# An antibody Fv against a PadR family transcriptional regulator

Let's begin with the surface our binder covers. The target is a PadR family transcriptional regulator, and this patch combines helices with neighbouring strands and a glycine-rich loop. It offers aromatic rings, small glycines and alanines, and charges of both signs.

Here is the target: MGDGQVWPVEWVRAVLPLAVLRAIETGATYGYAIAARLEQSGLGTVKGGTLYPLLGRLQDAELLEAEWRAGEGGPGRKHYELTAAGRRMLRDHSERWERFTSLMQSHLLNTTKERDD

And here is the starting Fv: VH: EVQLQESGPSLVKPSQTLSLTCSVTGDSITSDFWSWIRKFPGNKLEYMGYIDAEEFTYYHPSLKSRISITRDTSKNQYYLQLNSVTTEDTATYYCASTFGDVWGAGTTVTVSS VL: DIVLTQSPATLSVTPGDSVSLSCRASQSVGSFLHWYQQKSHESPRLLIKYVSQSISGIPSRFSGSGSGTDFTLSINSVETEDFGMYFCQQLQQMPLTFGGGTKLEIK

Computed backbone of the complex, before any changes:
């Protein structure tokens, strides 16, 4: 990996809901853990001010469930899990993302097959 | 550019409360995870805890009975309070973004009679 | 707590040498491992995040590798400004923990 990657904000915004669902599916169940997983994956720093409203929207859309769990000696925190609908959306949209990006790569990079015509 | 600066006393007596302030410029304290870390004599670093955008805190289990991390959004500051200090709490205290990309300069606190 | 063991404790080298610093975790931390440099009277500076991801403004002579429990920070052709302490940090699970450090010093 070269210098730190800074992606266009529009690209990150478009993929972030799926990226959050995947992070939760793989065990990142609360705010810090989700943010760490997303940054590790190469999306750059995902601020809590972006992450928490998105988690709320995903929960409102019934793609996530939240449970308050007690913190040791302090207030609890929300832990998230995917609903059945969330797992279905993640699977379906990940497959569509693959097809979408393949089409756009071909369009944007002018593959040699298309140029032979 | 985000900058962090610690402030507070350099000398605290045993059994008293250590109180430190971290002033944040260049970003809102409500937009990130903010940590306190300390370095003991002998170069041992200890992660003490964080506060996040929803004011949830995490505290190191060994400190949980004595530590409090709070914030004041109108001043763009967050705070460390460590109760009942002993000489073992002598260290350089840093505020930092939780993922480590921004650190304050550090403030050395000695706990001594 | 996940214990990070750094070796060697001290590494004496001549400018121009290439070196490797080791960090070993007591249990898997996946790729949730950062490297920091700390010079005398300065705060830590993040050099490498998530094992091998570069940081803008950090010289390309710094690189990281490893996975799971065994990690390496490599410095290709050490410069005089590189002397100081190096720490690893795991971010896999709470409490977040640091290694004991490696001192890089002039021979």
């Amino acid at each position: 990996m070269g210098d730190g990657q800074v992606w266009p904000v529009e690209w990150v915004r478009a993929v972030l809901p799926l990226a959050v669902l995947r992070a939760i599916e793989t065990g990142a169940t609360y705010g810090y853990a989700i943010a760490a997983r997303l940054e590790q994956s190469g999306l750059g720093t995902v601020k809590g001010g972006t992450l928490y409203p998105l988690l709320g929207r995903l929960q409102d859309a019934e793609l996530l469930e939240a449970e308050w769990r007690a913190g040791e000696g302090g207030p609890g925190r929300k832990h998230y899990e995917l609903t059945a609908a969330g797992r279905r959306m993640l699977r379906d949209h990940s497959e569509r993302w693959e097809r979408f990006t393949s089409l756009m790569q071909s369009h944007l990079l002018n593959t040699t097959k298309e140029r032979d015509d | 550019e985000v900058q962090l600066q610690e402030s507070g006393p350099s000398l605290v007596k045993p059994s008293q409360t250590l109180s430190l302030t971290c002033s944040v410029t260049g970003d809102s304290i409500t937009s990130d995870f903010w940590s306190w870390i300390r370095k003991f004599p002998g170069n041992k670093l200890e992660y003490m805890g964080y506060i996040d955008a929803e004011e949830f805190t995490y505290y190191h289990p060994s400190l949980k009975s004595r530590i409090s991390i709070t914030r004041d959004t109108s001043k763009n500051q967050y705070y460390l309070q460590l109760n009942s200090v002993t000489t073992e709490d002598t260290a350089t205290y840093y505020c930092a973004s939780t993922f480590g990309d921004v650190w304050g300069a550090g403030t050395t606190v000695t706990v001594s009679s | 707590d996940i214990v990070l063991t750094q070796s060697p404790a001290t590494l004496s080298v001549t400018p121009g040498d290439s070196v490797s610093l080791s960090c070993r975790a007591s249990q898997s931390v996946g790729s949730f491992l950062h490297w920091y440099q700390q010079k005398s009277h300065e705060s830590p500076r993040l050099l490498i995040k998530y094992v091998s991801q570069s940081i803008s403004g950090i010289p390309s002579r710094f690189s990281g590798s490893g996975s799971g429990t065994d990690f390496t920070l490599s410095i290709n052709s050490v410069e005089t400004e590189d002397f100081g302490m190096y720490f690893c940090q795991q971010l896999q699970q709470m409490p977040l923990t640091f290694g004991g450090g490696t001192k890089l010093e002039i021979k």

Computation supplies every structure we discuss, and every verdict on whether binding rises, falls or holds. I mark heavy-chain residues H: and light-chain residues L:, and leave target residues unprefixed. Numbering runs sequentially along each chain, with no antibody scheme. Each mutant is made from, and compared with, the best design so far, which I call the template.

## Around Y32, Y52 and Q40

We start with H:F56Y + L:S31D. In this mutant, predicted recognition of the target is about the same. The tyrosine keeps the phenylalanine's contacts with W68 and R77 and also reaches Y52. The aspartate rests against Q40, without the serine's hydrogen bond. The effects may cancel, or both may be small. We keep the starting template.

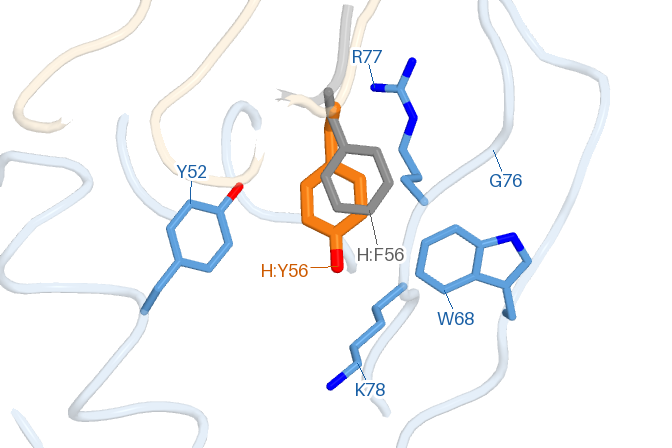
H:F56Y beside Y52, W68 and R77, with the old side chain gray, the new one orange and target residues blue. The close-ups each come from a single predicted structure, whose polar contacts are dashed; the text follows the consensus of the predictions, so the two can differ.

Predicted binding after H:Y50W + L:Y50S: greatly reduced. In the template, H:Y50 lies against Y32 and hydrogen-bonds to R77, while L:Y50 hydrogen-bonds to E39 and touches Q40. Tryptophan adds bulk and lacks the hydroxyl, and serine has little reach. Either could matter, but the mutant cannot be placed reliably on the target, and both tyrosines stay.

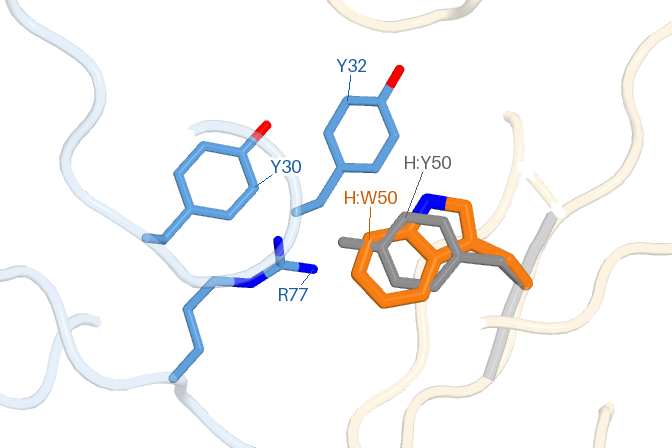
H:Y50W, laid onto the template's pose, near Y30, Y32 and R77.

What L:L91M does, basically, is reduce predicted binding. The leucine, in CDR-L3, only grazes Y32, whereas methionine presses against it. Elsewhere, H:F33 gains contact with Y52, and L:Y50 gains a hydrogen bond to the A36 backbone. These added contacts don't explain the loss. We keep the leucine.

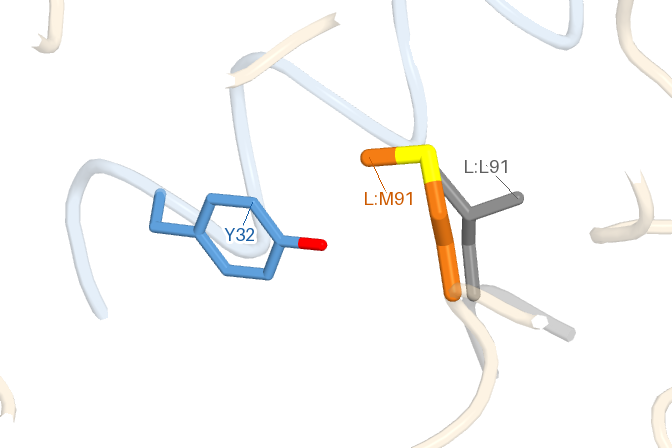
L:L91M next to Y32.

Now a note on H:Y50L + L:Y50L: the pair sharply weakens predicted affinity. No dependable pose emerges, so we reason from the template. Leucine is hydrophobic, but it supplies neither a flat ring nor hydrogen bonds to R77 and E39. Probably at least one tyrosine is important, though paired edits cannot say which. The template stands.

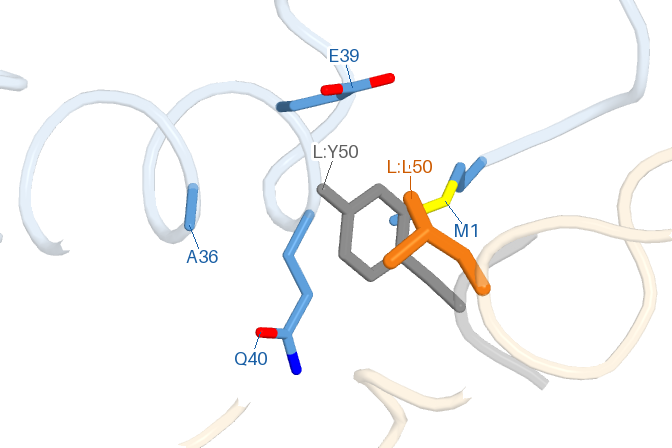
L:Y50L with A36, E39 and Q40.

Consider the effect of H:E54V on target engagement: computed to be far below the template's. The glutamate, in CDR-H2, lies against Y52. Valine is shorter, branched and uncharged, but with no trustworthy structure for the mutant, the cause remains unclear. We continue with glutamate.

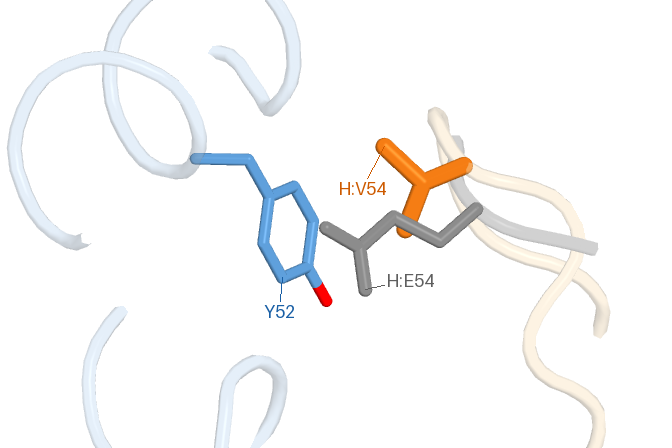
H:E54V beside Y52.

## The helix from G31 to R37

In the L:G30E mutant, predicted recognition of the target is better. The glycine, in CDR-L1, makes no lasting contact, while glutamate reaches R37 and forms a salt bridge. Because this edit comes alone, it earns the credit, most likely for pairing a negative charge with an accessible positive one. This becomes our template.

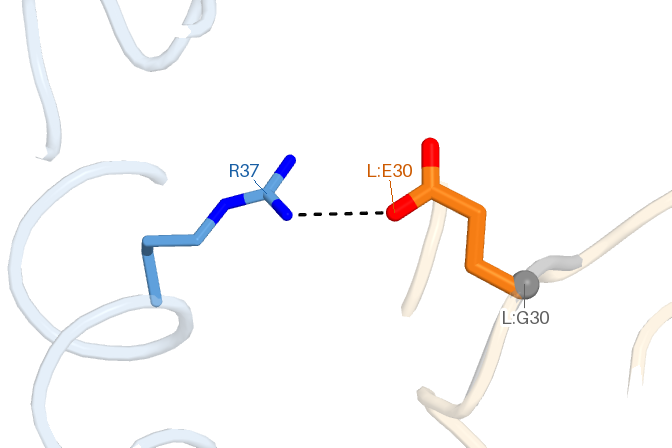
L:G30E and the target's R37.

Predicted binding after H:F33I + L:L96F: much reduced, and the model settles on no convincing pose. H:F33 normally covers G31, Y32 and A35, and L:L96 touches Y32 in the starting design. Removing one ring and adding another may spoil the fit around that tyrosine. We take neither edit.

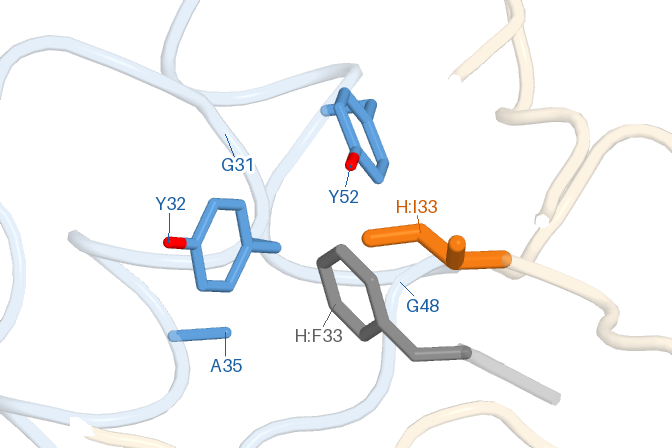
H:F33I among G31, Y32, A35 and Y52.

What H:F33T does on its own is reduce modelled binding. Threonine holds none of the ring's contacts with G31, Y32 and A35. H:D32 also loses K47, H:F56 loses Y52, and H:D101 no longer sits near the like-charged E39. My reading is that a small polar side chain cannot fill the space over this helix. Phenylalanine stays.

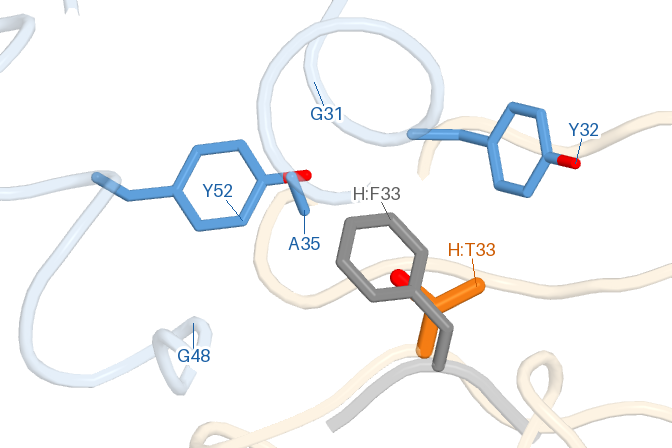
H:F33T with G31, Y32, A35 and Y52.

## The amino terminus and the strands

A note on L:S52R: it leaves expected affinity roughly as is. The serine, in CDR-L2, shares a backbone-to-backbone hydrogen bond with G2, and the arginine finds no stable partner. That suggests this bond to the target's tip contributes little. The template is unchanged.

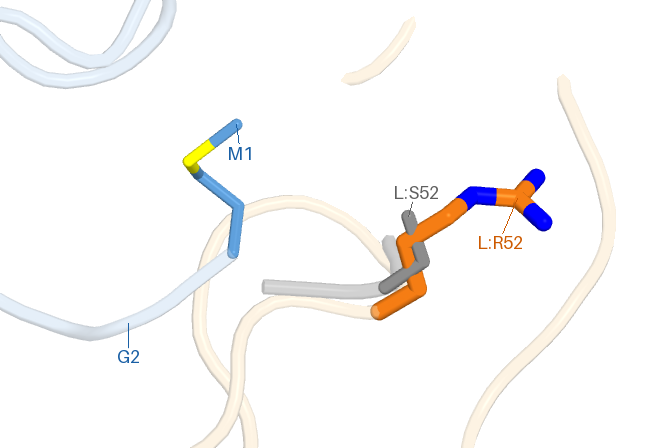
L:S52R near M1 and G2.

Next, the effect of H:E54V + H:F56Q on target engagement: improved over the template, by prediction. Valine touches Y52, as glutamate does. Glutamine gives up the phenylalanine's contact with Y52, keeps W68 and R77, and adds a hydrogen bond to the K78 backbone, a natural partner for an amide.

Remember that H:E54V alone fares very poorly, in a template lacking L:G30E. So the valine's effect seems to depend on its surroundings, and we never see the glutamine alone. Both edits enter the template.

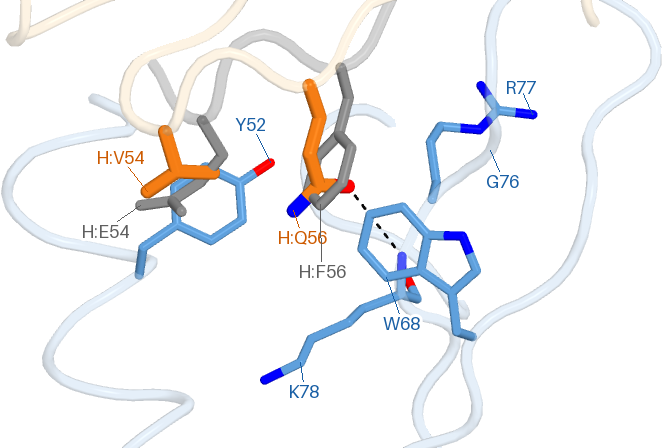
H:E54V + H:F56Q with Y52, W68, R77 and K78.

## From Y32 through Q40 to K47

In the L:F32L + L:M94I mutant, predicted recognition is far poorer. L:F32 spans A36, R37 and Q40, but leucine reaches only Q40. Where L:M94 touches Y32, isoleucine meets Y30 and R77 instead. Although L:L91 now leans on Y32, hydrogen bonds vanish between H:S31 and G49, H:Y50 and R77, and L:S31 and Q40. The pair appears to disturb the seating of both chains, and we leave it behind.

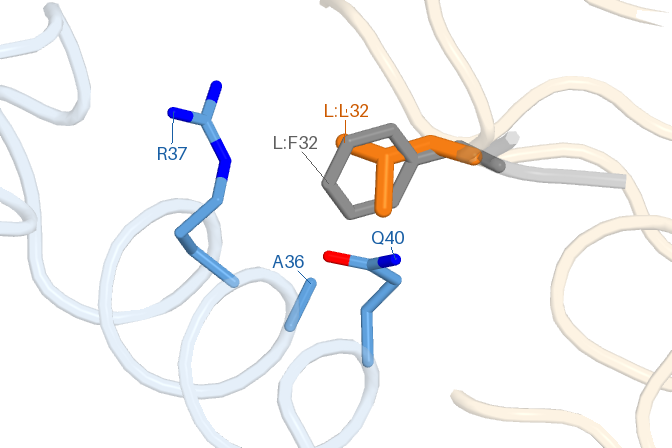
L:F32L beside A36, R37 and Q40.

Computed binding after H:F33S + L:S31A: reduced. Serine loses the ring's contacts, which in this template are G31, Y32, A35 and Y52. Alanine still touches Q40, but has no hydroxyl to bond with it. The result echoes H:F33T, though either edit may contribute here. Neither goes forward.

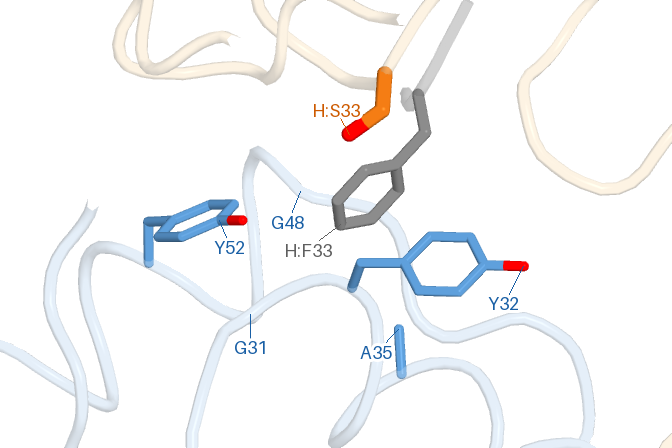
H:F33S near G31, Y32, A35 and Y52.

What H:S31E + L:L91I does, basically, is boost predicted binding. The serine's backbone bonds to G48 and G49. Glutamate keeps the G48 bond and lies along K47, where opposite charges may help, although no salt bridge appears. Isoleucine loses the backbone hydrogen bond that leucine makes to Y32 in this template, and merely brushes Y32 and A36. H:F33 also lets go of A35. We cannot divide the credit, and the pair joins the template.

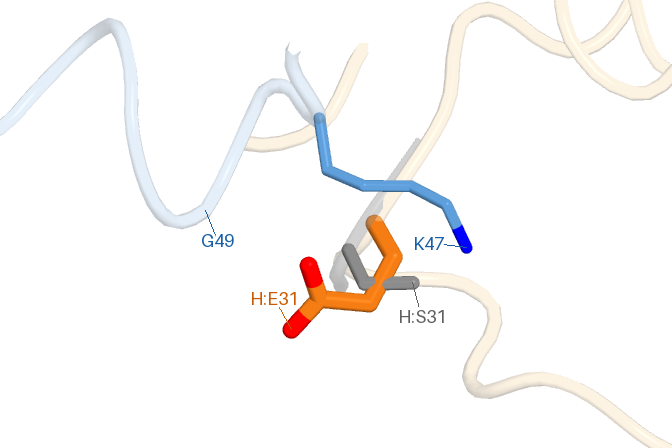
H:S31E with K47 and G49.

Note what happens with L:K49T + L:I91N: predicted affinity weakens. The framework lysine forms a salt bridge with E39, while threonine makes no steady contact. Asparagine engages Y32 more closely than isoleucine, adding a hydrogen bond. Elsewhere, H:F33 regains A35, H:E31 loses K47, and H:D101 is no longer close to E39. The lost salt bridge plausibly outweighs the gains, but the asparagine may carry its own cost. We keep the template.

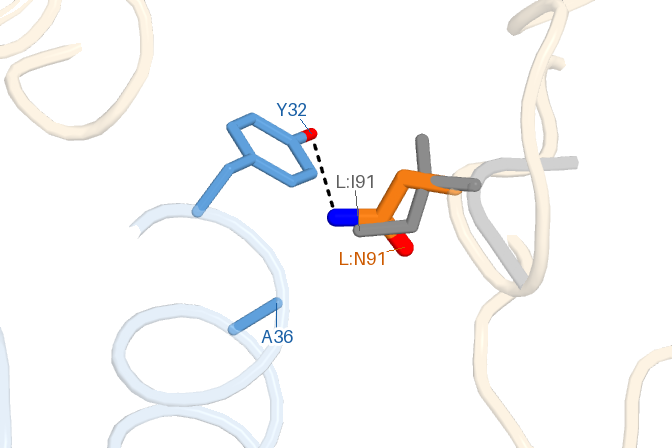
L:I91N beside Y32 and A36.

And the effect of L:Q53M + L:I55V on modelled engagement: comparable to the template. Methionine trades the glutamine's hydrogen bond to the Q40 backbone for packing against G2 and Q40, perhaps an even exchange. Neither L:I55 nor its replacement holds a contact with the target. These edits are not adopted.

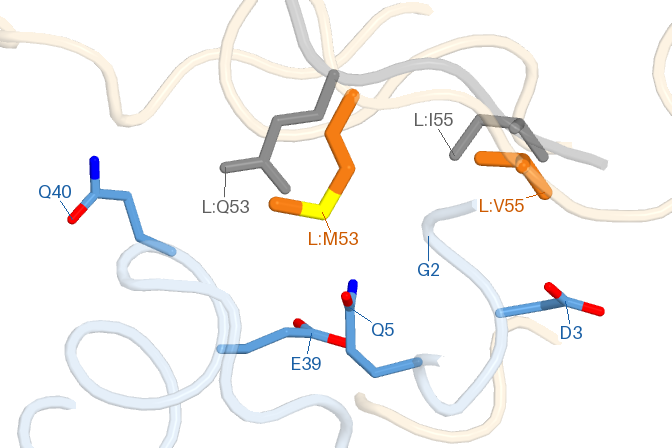
L:Q53M + L:I55V near G2, D3, E39 and Q40.

## The whole interface

The best design overall carries H:S31E + H:E54V + H:F56Q + L:G30E + L:L91I. It is predicted to bind far better than the starting Fv, with moderate confidence in the modelled interface.

Here is its sequence: VH: EVQLQESGPSLVKPSQTLSLTCSVTGDSITEDFWSWIRKFPGNKLEYMGYIDAVEQTYYHPSLKSRISITRDTSKNQYYLQLNSVTTEDTATYYCASTFGDVWGAGTTVTVSS VL: DIVLTQSPATLSVTPGDSVSLSCRASQSVESFLHWYQQKSHESPRLLIKYVSQSISGIPSRFSGSGSGTDFTLSINSVETEDFGMYFCQQIQQMPLTFGGGTKLEIK

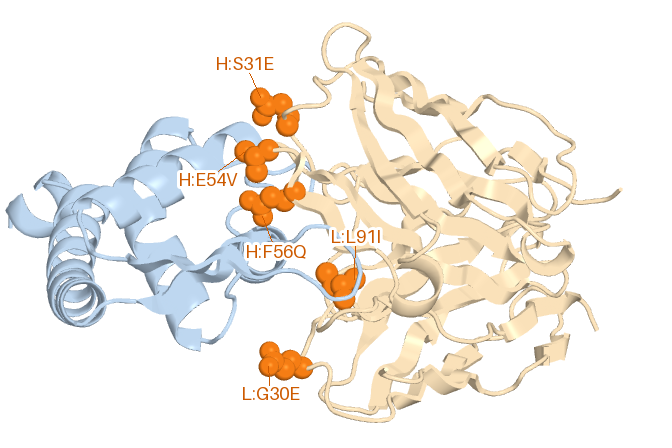
The final complex, with the target pale blue, the binder pale orange and side chains that differ from the start as orange spheres.

So what does this target want? At the centre, the predictions favor aromatic rings: H:F33 over G31, Y32 and Y52, H:Y50 between Y32 and R77, and L:F32 and L:Y50 along the helix from A36 to Q40. Only H:F33 is tested alone, so the case for the others rests on paired edits.

Around that centre, they favor complementary charges, most clearly L:E30 facing R37, and less certainly H:E31 beside K47 and L:K49 facing E39. Toward Y52 and the strands, they favor H:V54 together with H:Q56, whose amide can reach the target's backbone.

They argue against shrinking the central rings, introducing H:V54 by itself, or assuming that closer contact with Y32 helps, since the lightly touching L:I91 is what the best design retains.